# Changing an antibody Fv against a GIY-YIG domain-containing protein

The target is a bacterial GIY-YIG domain-containing protein.

Target sequence: MFYIYALSSINRNYIYVGMTENIDNRVARHQSGREKTTRPYRPFKLIFTEVLDVERSEAREREKYWKSGIGKEKLRLIRDKK

Starting Fv, numbered sequentially along each chain: VH: QVQLQESGPGLVKPSETLSLTCTVSGFSVSKYNWHWVRQAPGKGLEWLGVIKKSGSTNYNTPFTSRLTISVDTSKNQFSLKLSSVTAADTAVYYCAREIQRALDHWGQGTLVTVSS VL: EIVLTQSPDFQSVTPKEKVTITCRASQSLNLLLHWYQQKPDQSPKLLIKHVYMSASGIPSRFSGSGSGTDFTLTINSLEAEDAATYYCQQSFSKPFTFGQGTKLEIK

Backbone model:
Amino acid sequence: MFYIYALSSINRNYIYVGMTENIDNRVARHQSGREKTTRPYRPFKLIFTEVLDVERSEAREREKYWKSGIGKEKLRLIRDKK
Amino acid sequence: QVQLQESGPGLVKPSETLSLTCTVSGFSVSKYNWHWVRQAPGKGLEWLGVIKKSGSTNYNTPFTSRLTISVDTSKNQFSLKLSSVTAADTAVYYCAREIQRALDHWGQGTLVTVSS
Amino acid sequence: EIVLTQSPDFQSVTPKEKVTITCRASQSLNLLLHWYQQKPDQSPKLLIKHVYMSASGIPSRFSGSGSGTDFTLTINSLEAEDAATYYCQQSFSKPFTFGQGTKLEIK
């Protein structure tokens, strides 16, 4: 089982998309600064999750969609409605 | 729009089999996981079980010997059979659709009374 | 089996007040905690999935929060139509389980 998730920086215009099997652990790593790529953009709000009972390759395709320009545009709409 | 409608007898005698059908409109029954949940009068919600789109089932522990959930794709329906019923099985029975591990659509529910 | 314990069991509330309902799980749920509203003589309705995500058509006064084993449903300005019983539910591990419910009444 895989989670596709999106983190929105509270203080900057930045959305990070990732994939994990353990969302609680992964979000905690981002928030504590243990993820080098996202460290400068802390703190975060979790704005989107998608749960997939599929093979890793199919979950990777779904992650790729949400990382795309179209996917991130939809995530910005979700961020801005809330 | 997804619609779910429970149907079946409202009265069942003790020791007999409770049999309910959920008719699905708006989506194919073969594409989702489908749940049965019940609620005894004045009580909380009790999860009974699921049939997954794969055809595999999982039942709540107290019901593993008495419960059967099945799908009829030709009628776009799924069903519940609960054998050897007692008064403790008197409840409103709901069918529900699973999306993203949550139950996003529920039927209206049907009351089943177990009485002599 | 995962036990969900809600608090309080019952609350009588004045309109426009903020309401908080808690749900405590016997183990961590990895975001697979959901909230349902059940009005009298109606079926349950999904309010919030994955702790935070509002279902379609749910008023913005409803929000969810929490992590690990502790979760909260908040109604930021209670309306009369919110009189209902509220249930948390986990789908992390089978069997799926519900909290015992929290009944809200309007004063």
């Amino acid at each position: 089982m895989f989670y596709i998730y999106a983190l929105s920086s509270i203080n900057r215009n930045y959305i990070y998309v990732g994939m994990t099997e353990n969302i609680d652990n992964r979000v905690a790593r981002h928030q504590s600064g243990r993820e080098k790529t996202t460290r400068p953009y802390r703190p975060f709000k979790l704005i989107f999750t998608e749960v997939l009972d599929v093979e890793r390759s199919e979950a990777r395709e779904r992650e790729k969609y949400w990382k795309s320009g179209i996917g991130k545009e939809k995530l910005r709409l979700i961020r801005d409605k809330k | 729009q997804v619609q779910l409608q429970e149907s079946g007898p409202g009265l069942v005698k003790p020791s007999e089999t409770l049999s309910l059908t959920c008719t699905v409109s708006g989506f194919s029954v073969s594409k989702y996981n489908w749940h049965w949940v019940r609620q005894a009068p004045g009580k909380g919600l009790e999860w009974l079980g699921v049939i997954k789109k794969s055809g595999s089932t999982n039942y709540n522990t107290p019901f593993t010997s008495r419960l059967t959930i099945s799908v009829d794709t030709s009628k776009n329906q799924f069903s519940l059979k609960l054998s050897s019923v007692t008064a403790a099985d008197t409840a409103v029975y709901y069918c529900a659709r699973e999306i993203q591990r949550a139950l996003d659509h529920w039927g209206q529910g049907t009351l089943v009374t177990v009485s002599s | 089996e995962i036990v969900l314990t809600q608090s309080p069991d019952f609350q009588s509330v004045t309109p426009k007040e903020k309401v908080t309902i808690t749900c405590r799980a016997s183990q961590s749920l990895n975001l697979l905690l959901h909230w349902y509203q059940q009005k009298p003589d109606q079926s349950p309705k999904l309010l919030i999935k994955h702790v935070y995500m509002s279902a379609s058509g749910i008023p913005s006064r409803f929000s969810g929060s929490g992590s690990g084993t502790d979760f909260t449903l908040t109604i930021n300005s209670l309306e009369a139509e919110d009189a209902a019983t509220y249930y948390c539910q986990q789908s992390f591990s089978k069997p799926f389980t519900f909290g015992q419910g929290t009944k809200l009444e309007i004063k």

Every structure and outcome here comes from comparing computed models, not from measurement.

## Trial 1: light-chain L32N/M53T

In the starting design, our first reference, light-chain L32 rests against target M1 and Y3, and light-chain M53 against target F48 and T49. Would you expect L32N/M53T to help engagement?

Prediction: No, it should hinder engagement greatly. No reliable pose emerges. The smaller, polar side chains probably give up nonpolar packing.

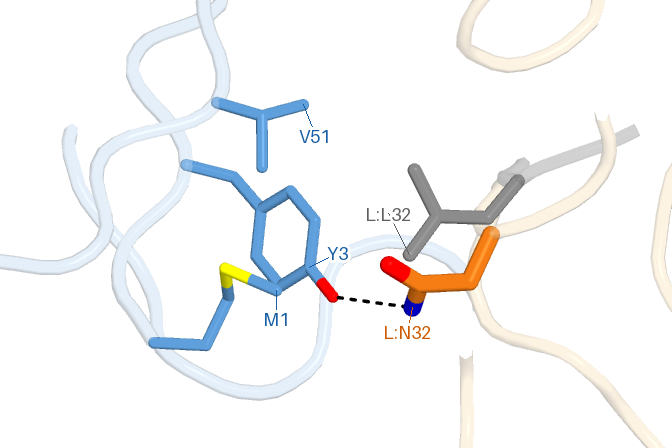
Light-chain L32N (old side chain gray, new orange) beside target M1, Y3 and V51 (blue). These views use one predicted model apiece and draw its polar contacts as dashes; a bond that most other predictions lack is treated as absent in the text.

## Trial 2: heavy-chain Q100L, light-chain N30S/L32N/F96W

Heavy-chain Q100 touches target E50 and hydrogen-bonds to the target V51 backbone. Light-chain N30 bonds to target Y3, E21, I23 and D24, light-chain L32 covers target M1 and Y3, and light-chain F96 has no steady contact. Are these changes harmful or helpful?

Prediction: Very harmful. The Fv cannot be placed confidently, perhaps because hydrogen bonds and packing disappear together.

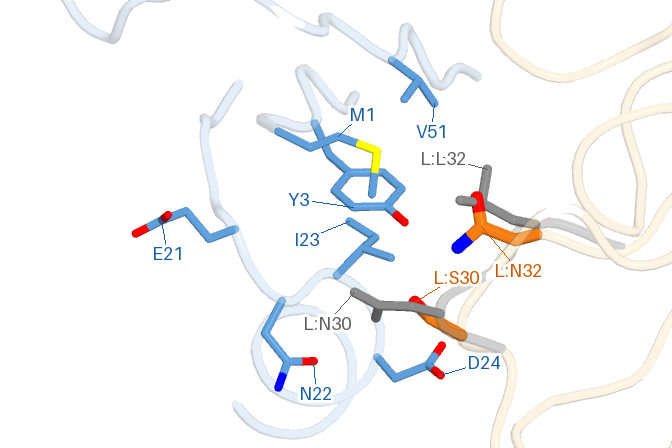
Light-chain N30S/L32N laid onto the earlier pose, near target M1, Y3 and E21–D24.

## Trial 3: light-chain N30H/L31N

Light-chain N30 bonds to the backbone around target I23, while light-chain L31 leans on that residue. Good or bad for binding: N30H/L31N?

Prediction: Very bad. The pose becomes uncertain. Histidine may miss the backbone bonds, and asparagine is a poor partner for nonpolar target I23.

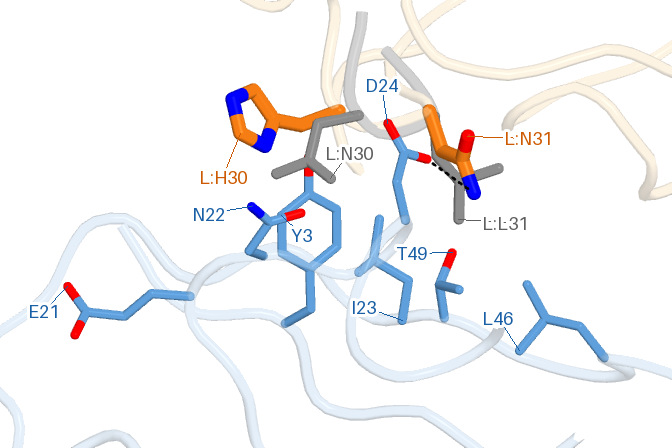
Light-chain N30H/L31N near target Y3 and E21–D24.

## Trial 4: light-chain H50F/A55E

Light-chain H50 hydrogen-bonds to target T49 and touches target V51; light-chain A55 has no lasting contact. Would you expect H50F/A55E to help engagement?

Prediction: Yes, it should help, and this becomes the reference. Light-chain F50 lies against both target residues, E55 stays clear, and light-chain Y52 gains bonds to the backbone of target F48 and T49. The loop may sit better along this strand.

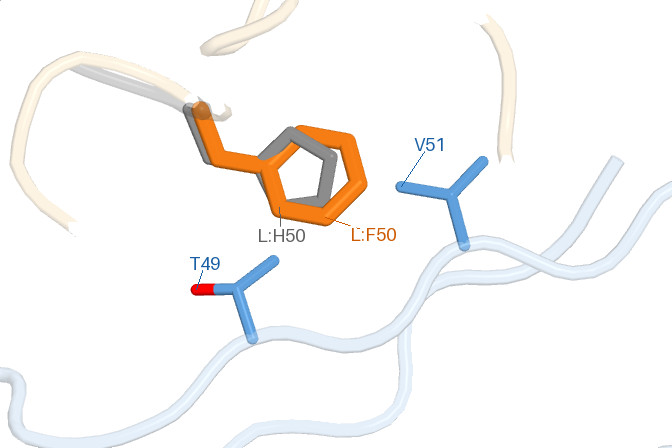
Light-chain H50F beside target T49 and V51.

## Trial 5: light-chain N30L/L31I

Light-chain N30 bonds to the backbone of target I23 and D24, and light-chain L31 touches target I23. Is N30L/L31I harmful or helpful?

Prediction: Very harmful. No convincing complex forms in the model. Leucine's side chain cannot hydrogen-bond, and isoleucine's different branching may also fit badly.

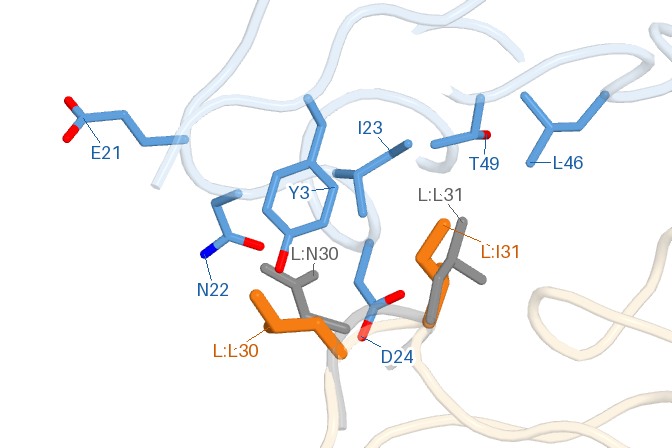
Light-chain N30L/L31I near target Y3 and E21–D24.

## Trial 6: light-chain N30Q/M53Q

Light-chain N30 engages target Y3 and N22–D24, while light-chain M53 lies on target F48 and T49. Good or bad for binding: N30Q/M53Q?

Prediction: Good, and both changes enter the reference. Light-chain Q30 keeps the bonds to the target I23 and D24 backbone and adds one to target N22. Light-chain Q53 bonds to the target T49 backbone, and light-chain S28 to target D24. This wider polar network probably explains the gain.

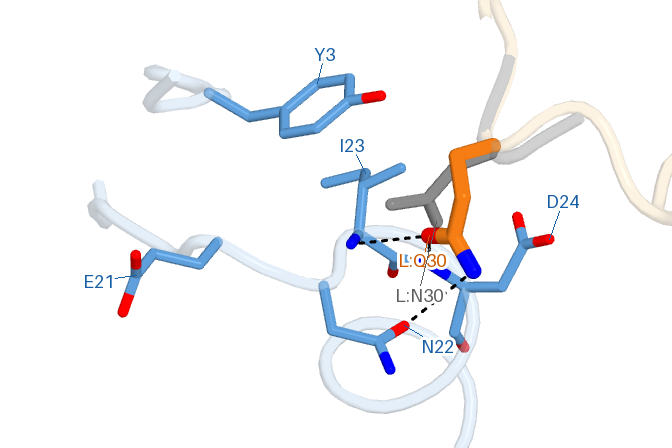
Light-chain N30Q beside target Y3 and E21–D24.

## Trial 7: light-chain Q30N/F50Y

Light-chain Q30 bonds to target Y3 and N22–D24, and light-chain F50 covers target T49 and V51. Would you expect Q30N/F50Y to help engagement?

Prediction: No, it should hinder engagement greatly. Light-chain N30 remains well bonded, but light-chain Y50 loses target T49, and heavy-chain Q100 loses its target E50 packing and V51 bond. Since asparagine served earlier, tyrosine's added hydroxyl is the likelier cause.

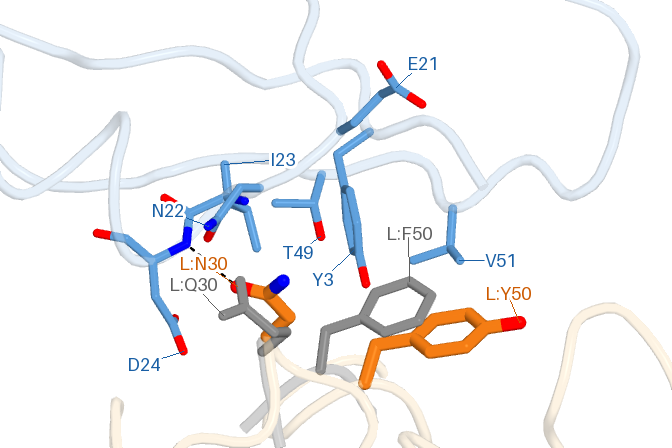
Light-chain Q30N/F50Y with target N22–D24, T49 and V51.

## Trial 8: heavy-chain W34N, light-chain L32V/F50H/F92R

Light-chain L32 touches target M1 and V51, and light-chain F50 target T49 and V51. Heavy-chain W34 and light-chain F92 lack steady contacts. Are these changes harmful or helpful?

Prediction: Very harmful. Light-chain V32 reaches only target Y3, and light-chain H50 only target V51. Light-chain R92 meets target M1, but light-chain Y52 loses its bonds to the target backbone. Valine may be too short, though no change is isolated.

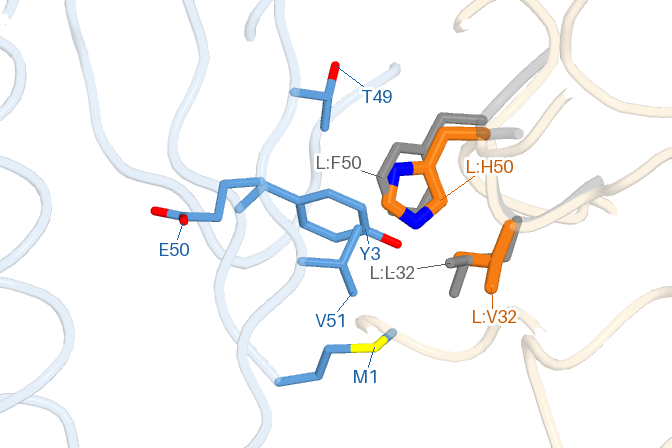
Light-chain L32V/F50H with target M1, Y3 and T49–V51.

## Trial 9: light-chain S28T/L31V/L32Y/Q53R

Light-chain S28 and Q53 bond to target D24 and T49, respectively, while the two leucines cover target I23, M1 and V51. Good or bad for binding: S28T/L31V/L32Y/Q53R?

Prediction: Very bad. There is no dependable pose to inspect. Shrinking one leucine and enlarging the other may spoil a close fit.

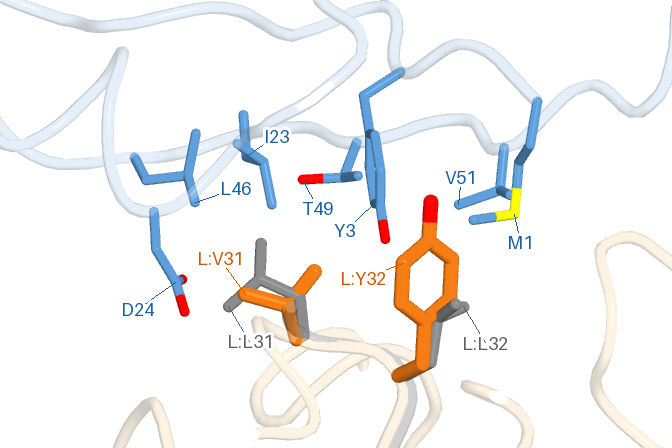
Light-chain L31V/L32Y laid onto the earlier pose, near target M1, Y3, I23 and V51.

## Trial 10: light-chain F50Y/Y52F

Light-chain F50 touches target T49 and V51. Light-chain Y52 lies along target L46–F48 and hydrogen-bonds to target F48 and T49. Would you expect F50Y/Y52F to help engagement?

Prediction: No, engagement should suffer greatly. Both rings keep their packing, but light-chain F52 lacks the hydrogen bonds, and heavy-chain Q100 loses its bond to target V51. That loss also accompanies F50Y in trial 7, casting suspicion on this tyrosine.

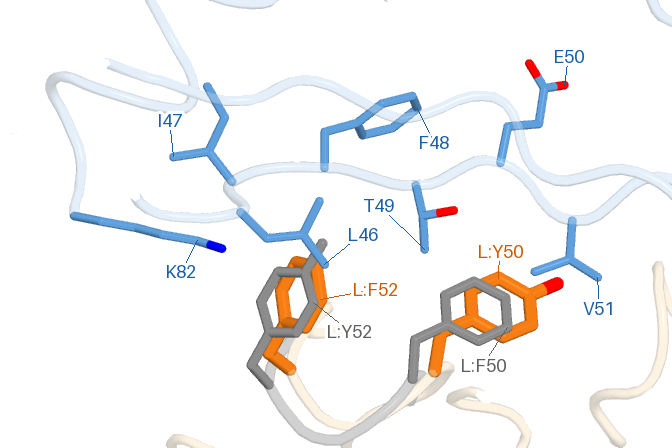
Light-chain F50Y/Y52F along target L46–V51.

## Trial 11: light-chain S28N/F50I

Light-chain S28 bonds to target D24, and light-chain F50 rests on target T49 and V51. Is S28N/F50I harmful or helpful?

Prediction: Neither; roughly neutral, so the reference stays. Light-chain N28 keeps the bond, and light-chain I50 still touches target T49. A ring seems dispensable at this position.

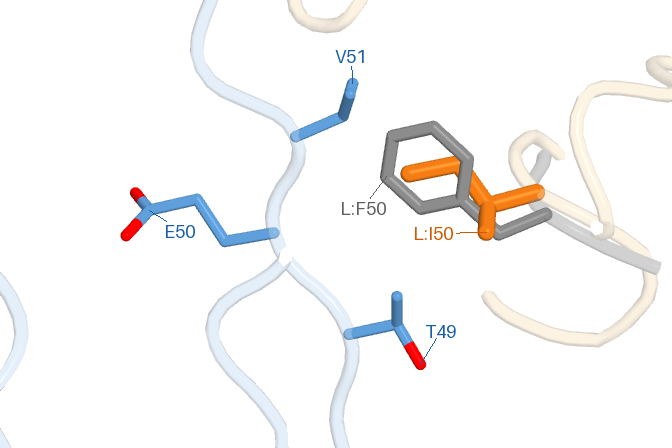
Light-chain F50I beside target T49–V51.

## Trial 12: heavy-chain E98S, light-chain F50H/V51G/Y52F

Heavy-chain E98 sits near target D53, another negative charge. Light-chain F50 and Y52 line the target L46–V51 strand, while light-chain V51 has no steady contact. Good or bad for binding: these four changes?

Prediction: Neither good nor bad, and none is kept. The like-charge pairing disappears and light-chain H50 bonds to target T49. Light-chain F52 packs without hydrogen bonds, and light-chain S28 releases target D24. Gains and losses may cancel.

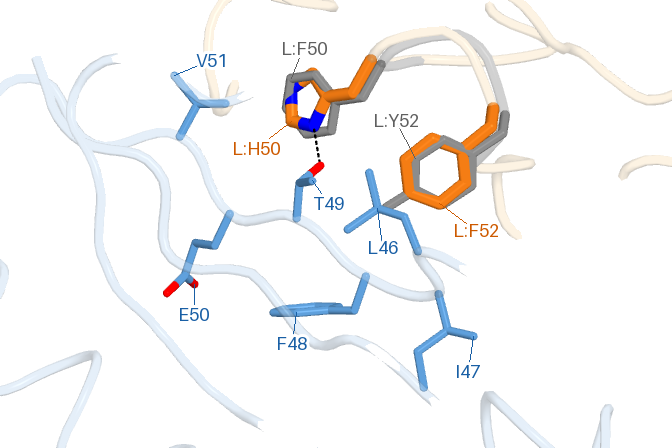
Light-chain F50H/Y52F along target L46–V51.

## Trial 13: heavy-chain Q100K, light-chain Y52I

Heavy-chain Q100 bonds to target E50 and the target V51 backbone; light-chain Y52 packs and bonds along target L46–T49. Would you expect these changes to help engagement?

Prediction: No, they should hinder it greatly. Heavy-chain K100 forms a salt bridge with target E50, but loses the backbone bond and approaches positively charged target R62. Light-chain I52 reaches only target L46 and I47. The salt bridge apparently cannot repay these costs.

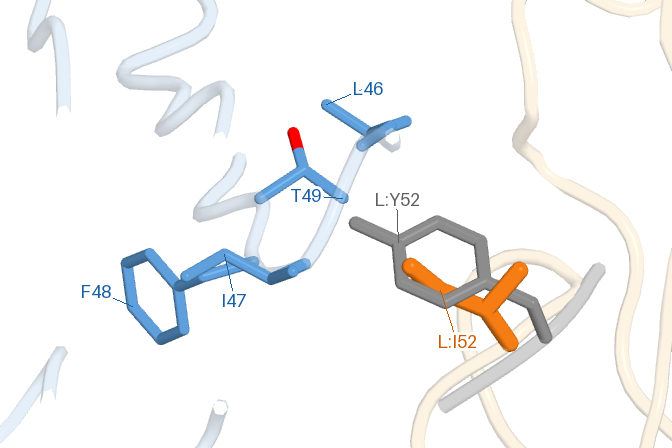
Light-chain Y52I beside target L46–T49.

## Trial 14: light-chain F50H/Y52F/F92R/F96W

Light-chain F50 touches target T49 and V51, and light-chain Y52 engages target L46–T49. Light-chain F92 and F96 lack lasting contacts. Is this combination harmful or helpful?

Prediction: Helpful, and it becomes the reference. Light-chain H50 bonds to target T49, and light-chain F52 keeps the ring's packing. Light-chain L32 gains contact with target Y3, and light-chain Q53 with target F48 and T49. Light-chain R92 only grazes target M1, and light-chain W96 has no steady contact. Since F50H/Y52F also appears in neutral trial 12, these last two may help indirectly, though the contacts do not show how.

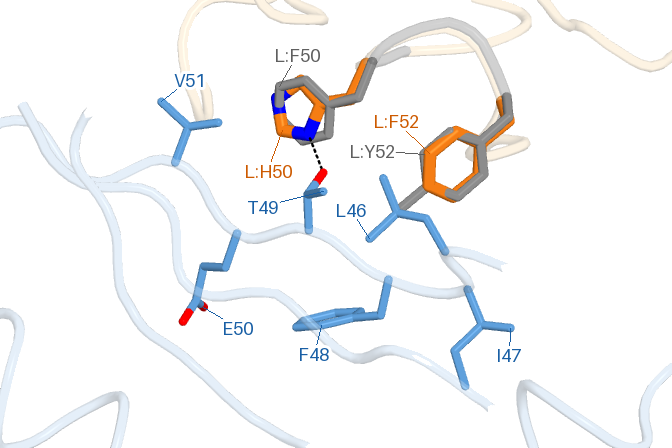
Light-chain F50H/Y52F beside target L46–V51.

## Trial 15: heavy-chain W34L/I99D/L103F, light-chain S91G

None of these residues touches the target consistently. Good or bad for binding: changing all four?

Prediction: Neither good nor bad, so the reference stands. The replacements also lack steady contacts, which probably explains the tolerance.

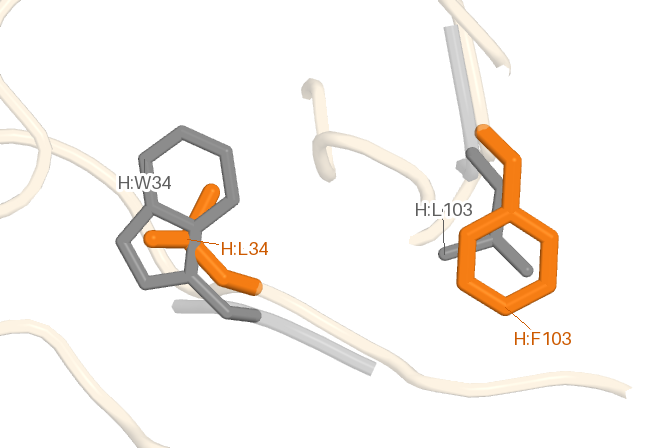
Heavy-chain W34L/L103F, with no target residue close enough to draw.

## Trial 16: heavy-chain E98S, light-chain L31A/S54L/S91G

Heavy-chain E98 lies near target D53, and light-chain L31 rests on target I23. Neither serine has a steady contact. Would you expect these changes to help engagement?

Prediction: No, they should hinder it greatly. Light-chain A31 merely brushes the target, and heavy-chain R101 loses its salt bridge to target D53. E98S and S91G each appear in neutral trials, so the lost leucine bulk is the leading suspect, though S54L is not excluded.

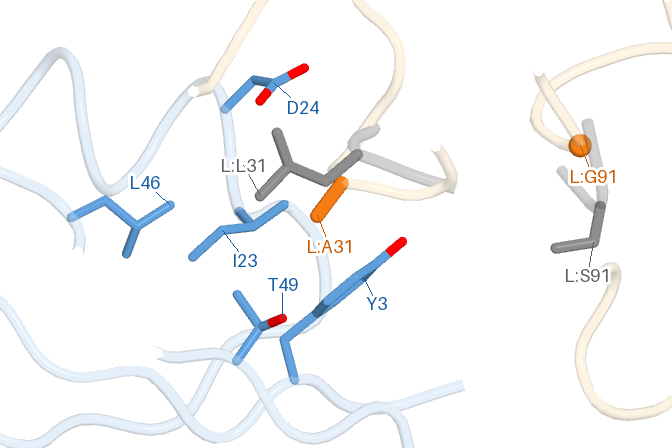
Light-chain L31A/S91G with target Y3, I23, D24 and T49.

## The final design: light-chain N30Q/Y52F/M53Q/F92R/F96W

Trial 14 gives the best design overall, predicted to engage far better than the start, with a confidently modelled interface. It also carries light-chain A55E from trial 4, while light-chain position 50 is back to histidine.

Final Fv: VH: QVQLQESGPGLVKPSETLSLTCTVSGFSVSKYNWHWVRQAPGKGLEWLGVIKKSGSTNYNTPFTSRLTISVDTSKNQFSLKLSSVTAADTAVYYCAREIQRALDHWGQGTLVTVSS VL: EIVLTQSPDFQSVTPKEKVTITCRASQSLQLLLHWYQQKPDQSPKLLIKHVFQSESGIPSRFSGSGSGTDFTLTINSLEAEDAATYYCQQSRSKPWTFGQGTKLEIK

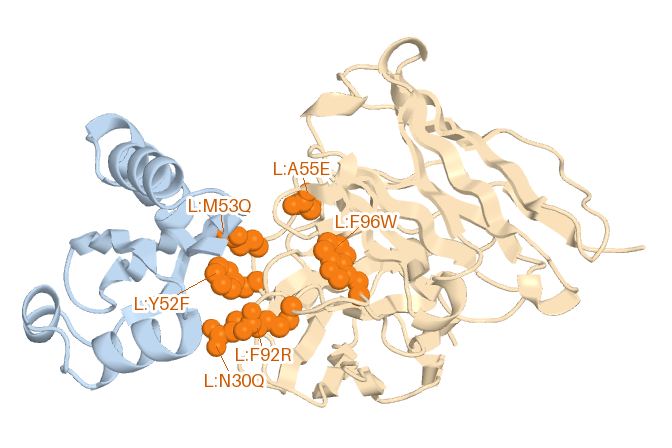
The final complex, target pale blue and binder pale orange, with side chains that differ from the start as orange spheres.

## What this target wants

The predictions favor a binder that spans the target's L46–V51 strand, its M1 and Y3 patch, and N22–D24. Every trial combines changes, so preferences at single positions are inferences.

On the light chain, they favor an amide at 30, with glutamine in the best design, to bond around target N22–D24, and a small polar residue at 28 for target D24. Leucines at 31 and 32 cover target I23, M1, Y3 and V51. Along the strand, light-chain 50 accepts histidine, phenylalanine or isoleucine, 52 suits an aromatic ring with or without a hydroxyl, and glutamine at 53 both packs and hydrogen-bonds.

On the heavy chain, they favor keeping Q100 bonded to the target V51 backbone and R101 paired with target D53.

They disfavor replacing either light-chain leucine, losing the amide at light-chain 30 or heavy-chain 100, and placing tyrosine at light-chain 50 or isoleucine at light-chain 52.